Student: The surface I'm asking about is one face of a BrnT family toxin from Acidobacteriota, where helices, strands and loops meet under an antibody Fv. Here are the sequences.

Target, BrnT family toxin: MFDWDRSNLRKIRAHRIKREEVEQALFNDPIPVYEQDVEGERRYVYYGETYAGRLLAVIVTERGDNIRVVTAYDLDAGQRRDYFERRAQGE
Starting binder, heavy and light variable domains: VH: EVQLQQSGAELVKPGSSVKISCKTSGDTFTFYQINWVKQSHGKSLEWIGNILPDSGTTRYNQKFKGKATLTVDKSSSTAYIQLNSLTSEDSAVYYCARTRLKLSTRLIGIVDYWGQGTTLTVSS VL: DIVMTQSPASLSASVGDTVTITCRASEFIEKFLTWYQQKQGGSPQLLVYAASNLADAVPSRFSGSGSGTQFSLKINRLQPEDFGTYYCQHQSPGRLAFGGGTKLEIK

Student: What does the binder touch there?

Tutor: Mostly a greasy, aromatic patch with charges around it. Numbering here simply runs along each chain. In the modelled complex, heavy L101 reaches target M1, F2, L26, F27 and I67, while heavy L103 covers Y44, Y46, V60, T61 and E62. Heavy D54 pairs with target R19, and heavy R59 hydrogen-bonds to target N28. Light P93 and G94 sit by target F27. All structures and binding effects here are computed estimates, not yet tested by experiment.

Student: Round one is heavy S104W, in CDR-H3. How does it do?

Tutor: It ranks far lower than the parent in silico, so S104 stays. The serine only grazes target E62. With tryptophan, the model no longer places the binder confidently, so there are no new contacts to read. Perhaps so large a side chain doesn't fit here.

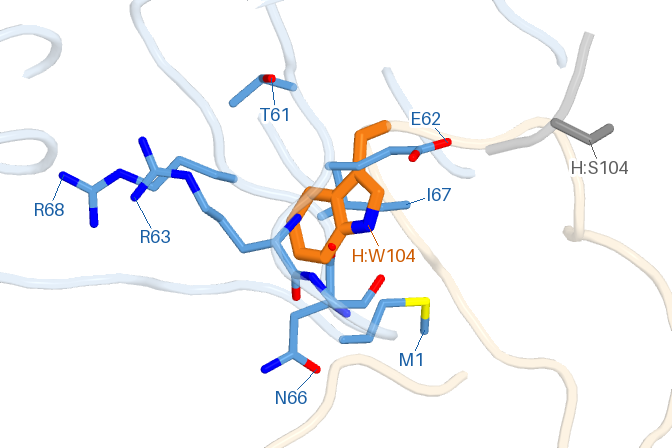
Heavy S104W laid onto the earlier design's pose, with the old side chain gray, the new one orange and target residues, including T61 and E62, blue. Throughout, dashed lines are the polar contacts of just the one model drawn; the text goes by what most predictions agree on, which may be fewer bonds.

Student: Next, heavy F31E in CDR-H1?

Tutor: This mutation is predicted to weaken binding greatly, and the parent is unchanged. F31 rests against target M1, a greasy contact. Glutamate swaps that aromatic ring for a negative charge, which probably suits M1 poorly. Again the model gives no placement to trust.

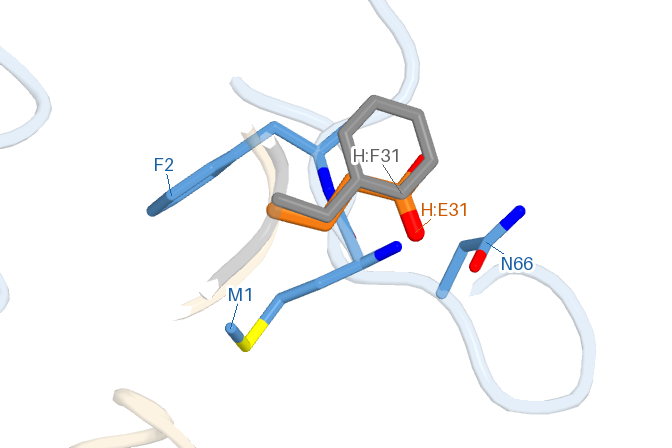
Heavy F31E laid onto the earlier design's pose, near target M1, F2 and N66.

Student: Round three combines heavy R59T in CDR-H2 with T99F and L103F in CDR-H3. What is the result?

Tutor: The trio underperforms the parent in silico and is dropped. R59 hydrogen-bonds to target N28 and lies against Y51; threonine is shorter and uncharged, which may cost that contact. T99 grazes M1 and F27, and L103 covers the Y44 to E62 strand surface. The new pose is uncertain, so no single mutation can be blamed.

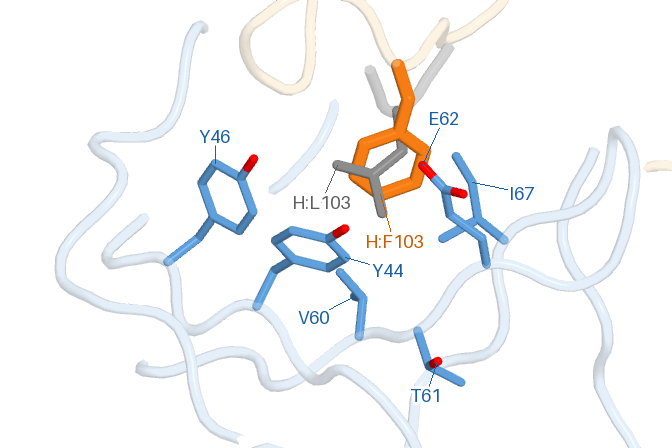
Heavy L103F beside target Y44, Y46, V60, T61, E62 and I67.

Student: And heavy F31W, L52W and L103S together?

Tutor: Affinity is expected to fall sharply, and the parent stays. F31 touches target M1, L52 touches Q24, F27 and Y51, and L103 fills the strand patch. Serine at 103 is small and polar, so it likely gives up greasy contact there. Without a reliable pose, the three effects can't be separated.

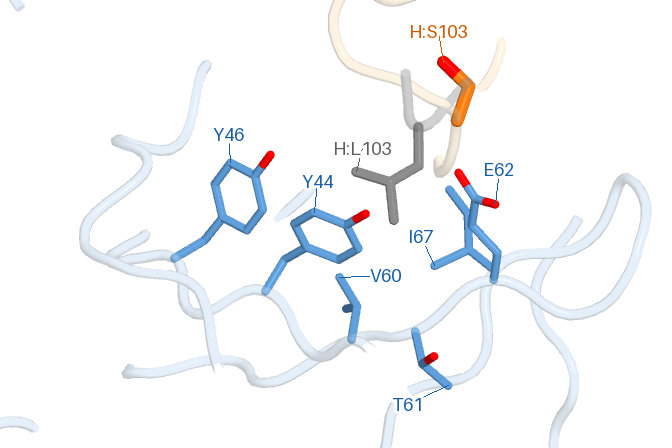
Heavy L103S laid onto the earlier design's pose, near target Y44, Y46, V60, T61, E62 and I67.

Student: Round five is a single mutation, heavy L101I in CDR-H3. Does so small a change matter?

Tutor: In silico, yes: it ranks far worse than the parent, which keeps L101. Leucine here touches target M1, F2, L26, F27 and I67. Isoleucine is equally greasy but branches differently, so shape may be the issue. The model can't place the variant confidently, and the contacts alone don't explain so large a drop.

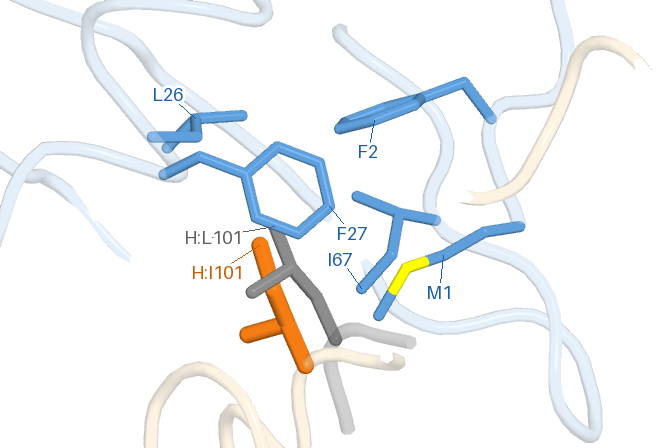
Heavy L101I near target M1, F2, L26, F27 and I67.

Student: Now heavy F29S in CDR-H1, with S104G and G109Y in CDR-H3?

Tutor: Together they outperform the parent by a wide margin in silico. All three are carried forward, and this design becomes the new parent. F29 and G109 had no steady target contact. Now S29 hydrogen-bonds to target N66, the backbone of G104 bonds to Y46, and the Y109 side chain bonds to the backbone of L26 and D29 while lying on F27. The whole pose shifts too, bringing heavy F31 onto I67 and V69. Y109 plausibly helps by adding both a ring and a polar group, but the gain belongs to the set.

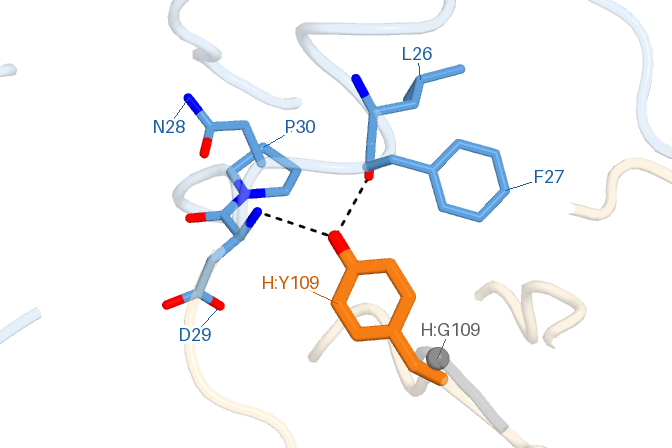
Heavy G109Y near target L26, F27, N28, D29 and P30.

Student: From that parent, light P93R in CDR-L3?

Tutor: It ranks higher than the parent, a plain predicted gain, so R93 is kept in the next parent. Proline touches only target D29. Arginine spans N28 and D29, forms a salt bridge with E49, and its backbone bonds to D29. Its positive charge probably suits this acidic spot, although target R87, also positive, is close.

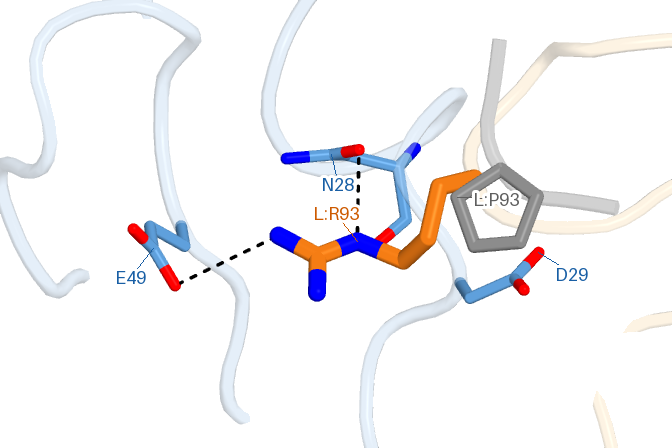
Light P93R near target N28, D29 and E49.

Student: Round eight pairs heavy R59Y and L101I with light S92G. What then?

Tutor: The combination is predicted to weaken binding, and the parent holds. I101 keeps the leucine's contacts with target L26, F27 and I67, and G92 grazes D29 just as serine did. Y59, however, loses the bond to N28 and only brushes Y51. That may contribute, but the three mutations came together.

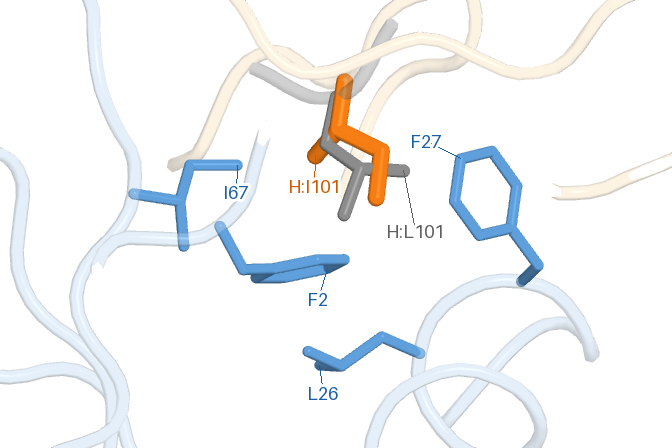
Heavy L101I near target F2, L26, F27 and I67.

Student: Heavy Y32W, R59Y and L103E?

Tutor: Far worse than the parent in the predicted ranking, so none is adopted. Y32 lies on target F2, R59 bonds to N28, and L103 covers a broad strand patch that includes E62. Glutamate at 103 would bring a negative charge near that glutamate, a likely clash of like charges. The pose is again unreliable, so the blame stays shared.

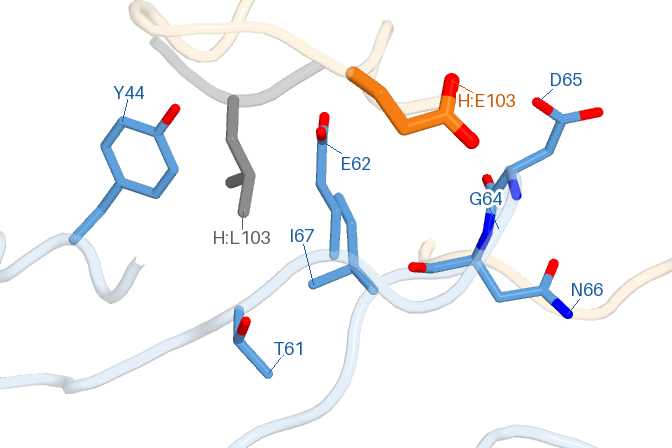
Heavy L103E laid onto the earlier design's pose, near target Y44, T61, E62 and I67.

Student: Next come heavy Y32V, G104Q and Y109T.

Tutor: This trio is expected to reduce affinity, and the parent remains. V32 merely grazes target F2 and F27. Q104 loses the backbone bond to Y46, and T109 loses its bonds to the backbone of L26 and D29. Threonine is smaller and has no ring, so it likely can't replace tyrosine's reach. Heavy T30 gains a bond to the I67 backbone, yet the total still drops.

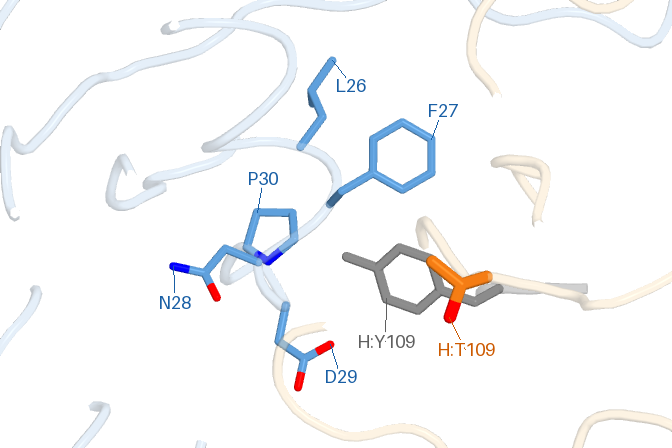
Heavy Y109T near target L26, F27, N28, D29 and P30.

Student: What about heavy F31W and L52F with light R93K?

Tutor: They land level with the parent in silico, so the parent is kept. W31 holds the aromatic patch around target F2, W4, F27 and I67 and adds a bond to the I67 backbone. F52 also reaches F2. K93 keeps its contacts with N28 and D29 but loses the salt bridge with E49. Gains and losses may offset each other, though the set can't show that.

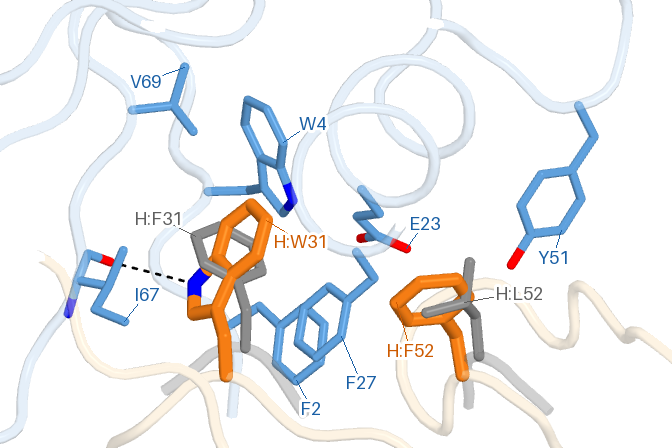
Heavy F31W and L52F near target F2, W4, E23, F27, Y51, I67 and V69.

Student: Heavy L107I, alone?

Tutor: No real change is predicted, and the parent keeps L107. Both side chains lie against target P30 and Y46. They are similar in size and equally greasy, which fits the tie.

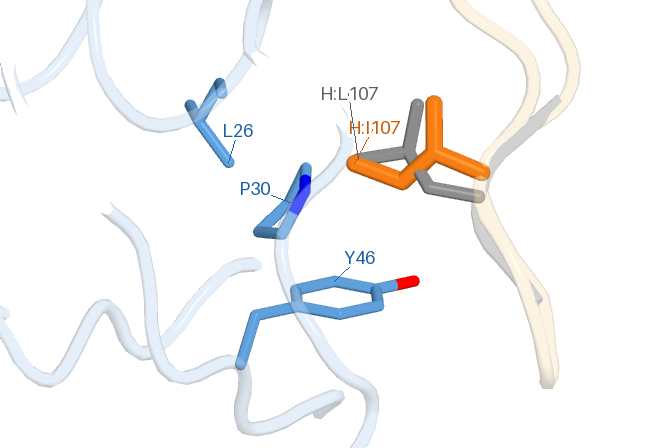
Heavy L107I near target L26, P30 and Y46.

Student: And light G94H in CDR-L3?

Tutor: It ranks lower than the parent and is not adopted. G94 just grazes target F27 and D29, while H94 has no steady contact. Nearby, light R93 loses its backbone bond to D29. The bulkier histidine may disturb this tight spot.

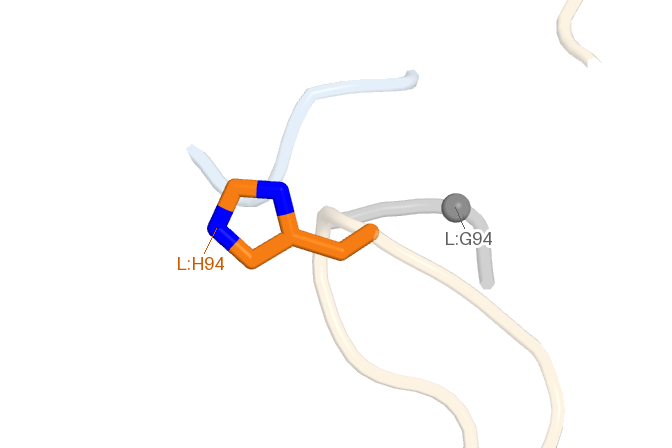
Light G94H, with the old binder laid onto the new pose; no target residue is close enough to be drawn.

Student: Round fourteen is heavy P53N, L107F and Y109F.

Tutor: Predicted binding weakens greatly, and the parent stands. N53 no longer touches target F2. F107 actually adds contact with L26. F109 lacks tyrosine's hydroxyl, so the bonds to the backbone of L26 and D29 disappear. That loss may matter most, but nothing here isolates it.

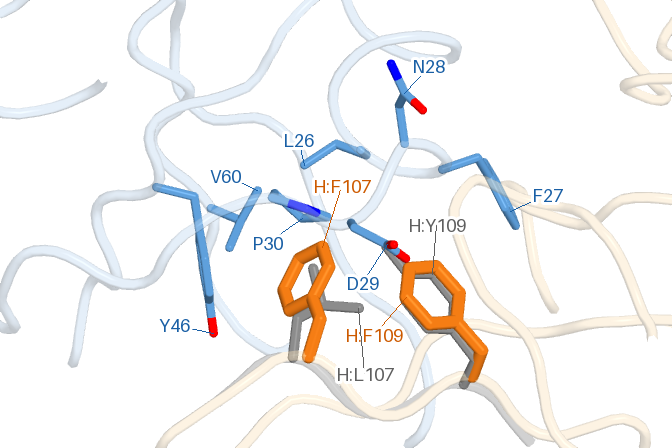
Heavy Y109F and L107F near target L26, F27, D29, P30 and Y46.

Student: Heavy T99Y in CDR-H3?

Tutor: It underperforms the parent in silico, so T99 stays. Threonine grazes target F27; tyrosine finds no steady contact, and heavy S29 loses its bond to N66. The added bulk may simply not settle here, but these small changes explain the drop only partly.

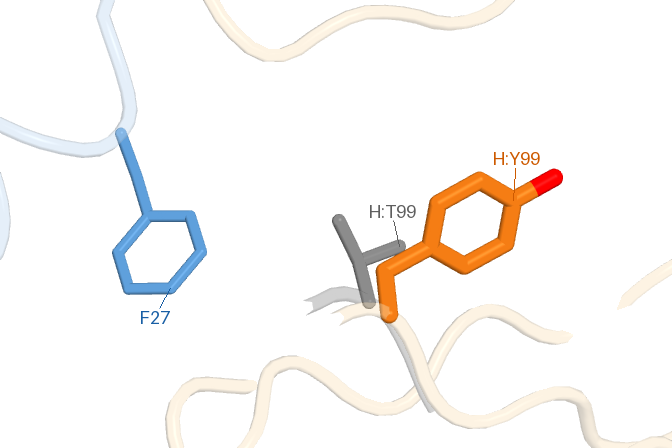
Heavy T99Y near target F27.

Student: Heavy R59N, this time by itself?

Tutor: It ranks worse than the parent and goes no further. N59 loses both the bond to target N28 and the contact with Y51, probably because asparagine is shorter. The salt bridge between light R93 and target E49 is lost as well.

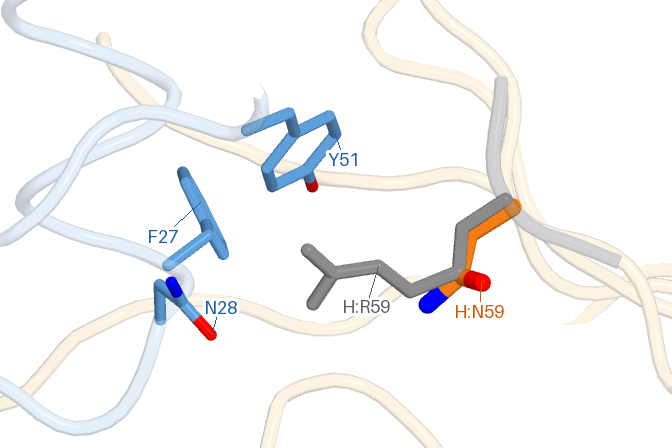
Heavy R59N near target F27, N28 and Y51.

Student: Heavy Y32L and G104W, with light G94N?

Tutor: A steep loss of affinity is expected, and the parent is retained. Some contacts improve: L32 reaches target M1, F2 and F27, and N94 bonds to Y51. But W104 loses the backbone bond to Y46, and light R93 comes off N28 and D29. The bulk at 104 may be to blame, though the contacts point both ways.

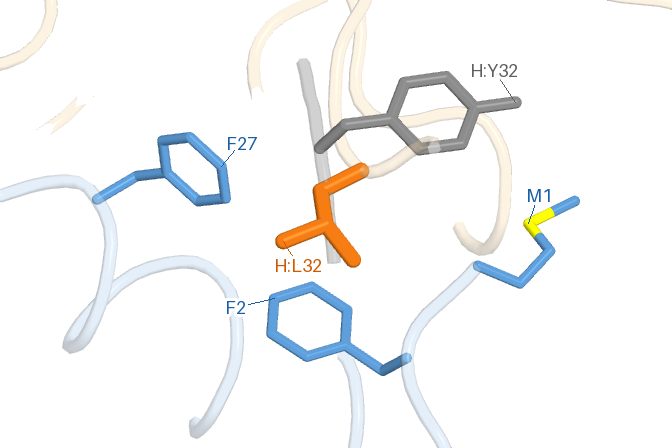
Heavy Y32L near target M1, F2 and F27.

Student: And heavy S29V in CDR-H1?

Tutor: It performs on a par with the parent in silico, so S29 is kept. Valine can't make the side-chain bond to target N66, and only grazes it. Heavy T30 gains contact with F2 and a bond to the I67 backbone, which may compensate.

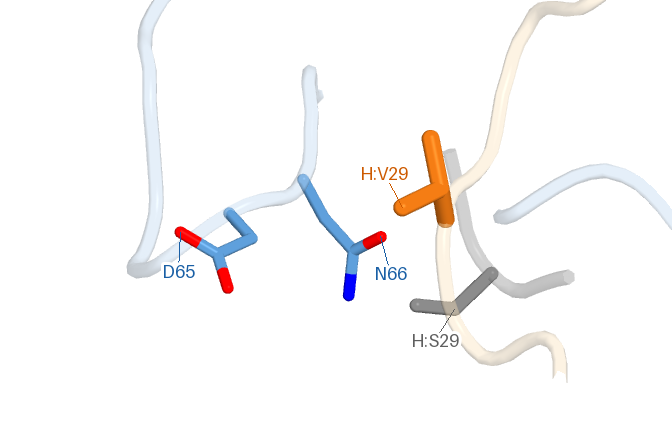
Heavy S29V near target D65 and N66, with the old binder laid onto the new pose.

Student: So which design finishes on top?

Tutor: The parent from round seven, with heavy F29S, S104G and G109Y plus light P93R. It ranks far better than the start in silico.

Final design, heavy and light variable domains: VH: EVQLQQSGAELVKPGSSVKISCKTSGDTSTFYQINWVKQSHGKSLEWIGNILPDSGTTRYNQKFKGKATLTVDKSSSTAYIQLNSLTSEDSAVYYCARTRLKLGTRLIYIVDYWGQGTTLTVSS VL: DIVMTQSPASLSASVGDTVTITCRASEFIEKFLTWYQQKQGGSPQLLVYAASNLADAVPSRFSGSGSGTQFSLKINRLQPEDFGTYYCQHQSRGRLAFGGGTKLEIK

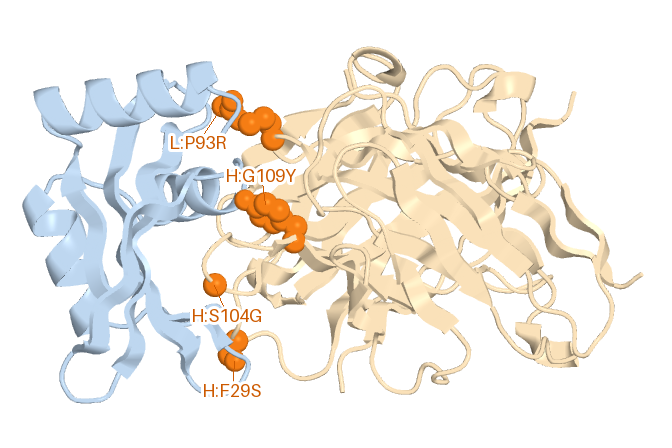
The whole final complex, target pale blue and binder pale orange, with the side chains that differ from the start as orange spheres.

Student: What does this target want from a binder?

Tutor: The predictions favor a greasy core with well-placed polar contacts around it. At heavy 31, keep an aromatic side chain against target F2, F27 and I67; glutamate fares badly, while tryptophan is tolerated within a neutral set. Keep leucine at heavy 101, since isoleucine ranks lower both alone and in company. Leucine at 103 suits the strand patch, though its replacements were only tried in combinations. At 107, leucine and isoleucine are equivalent.

Around that core, arginine at heavy 59 is favored for target N28 and Y51, and asparagine alone ranks lower. Tyrosine at heavy 109 looks useful for its ring and hydroxyl together, though no round isolates it. Light 93 favors a positive side chain near target D29 and E49. The bond from heavy S29 to target N66 seems dispensable.

Avoid bulk at heavy 99 and 104 and at light 94. And don't simply count contacts: round seventeen gains several and still ranks far lower.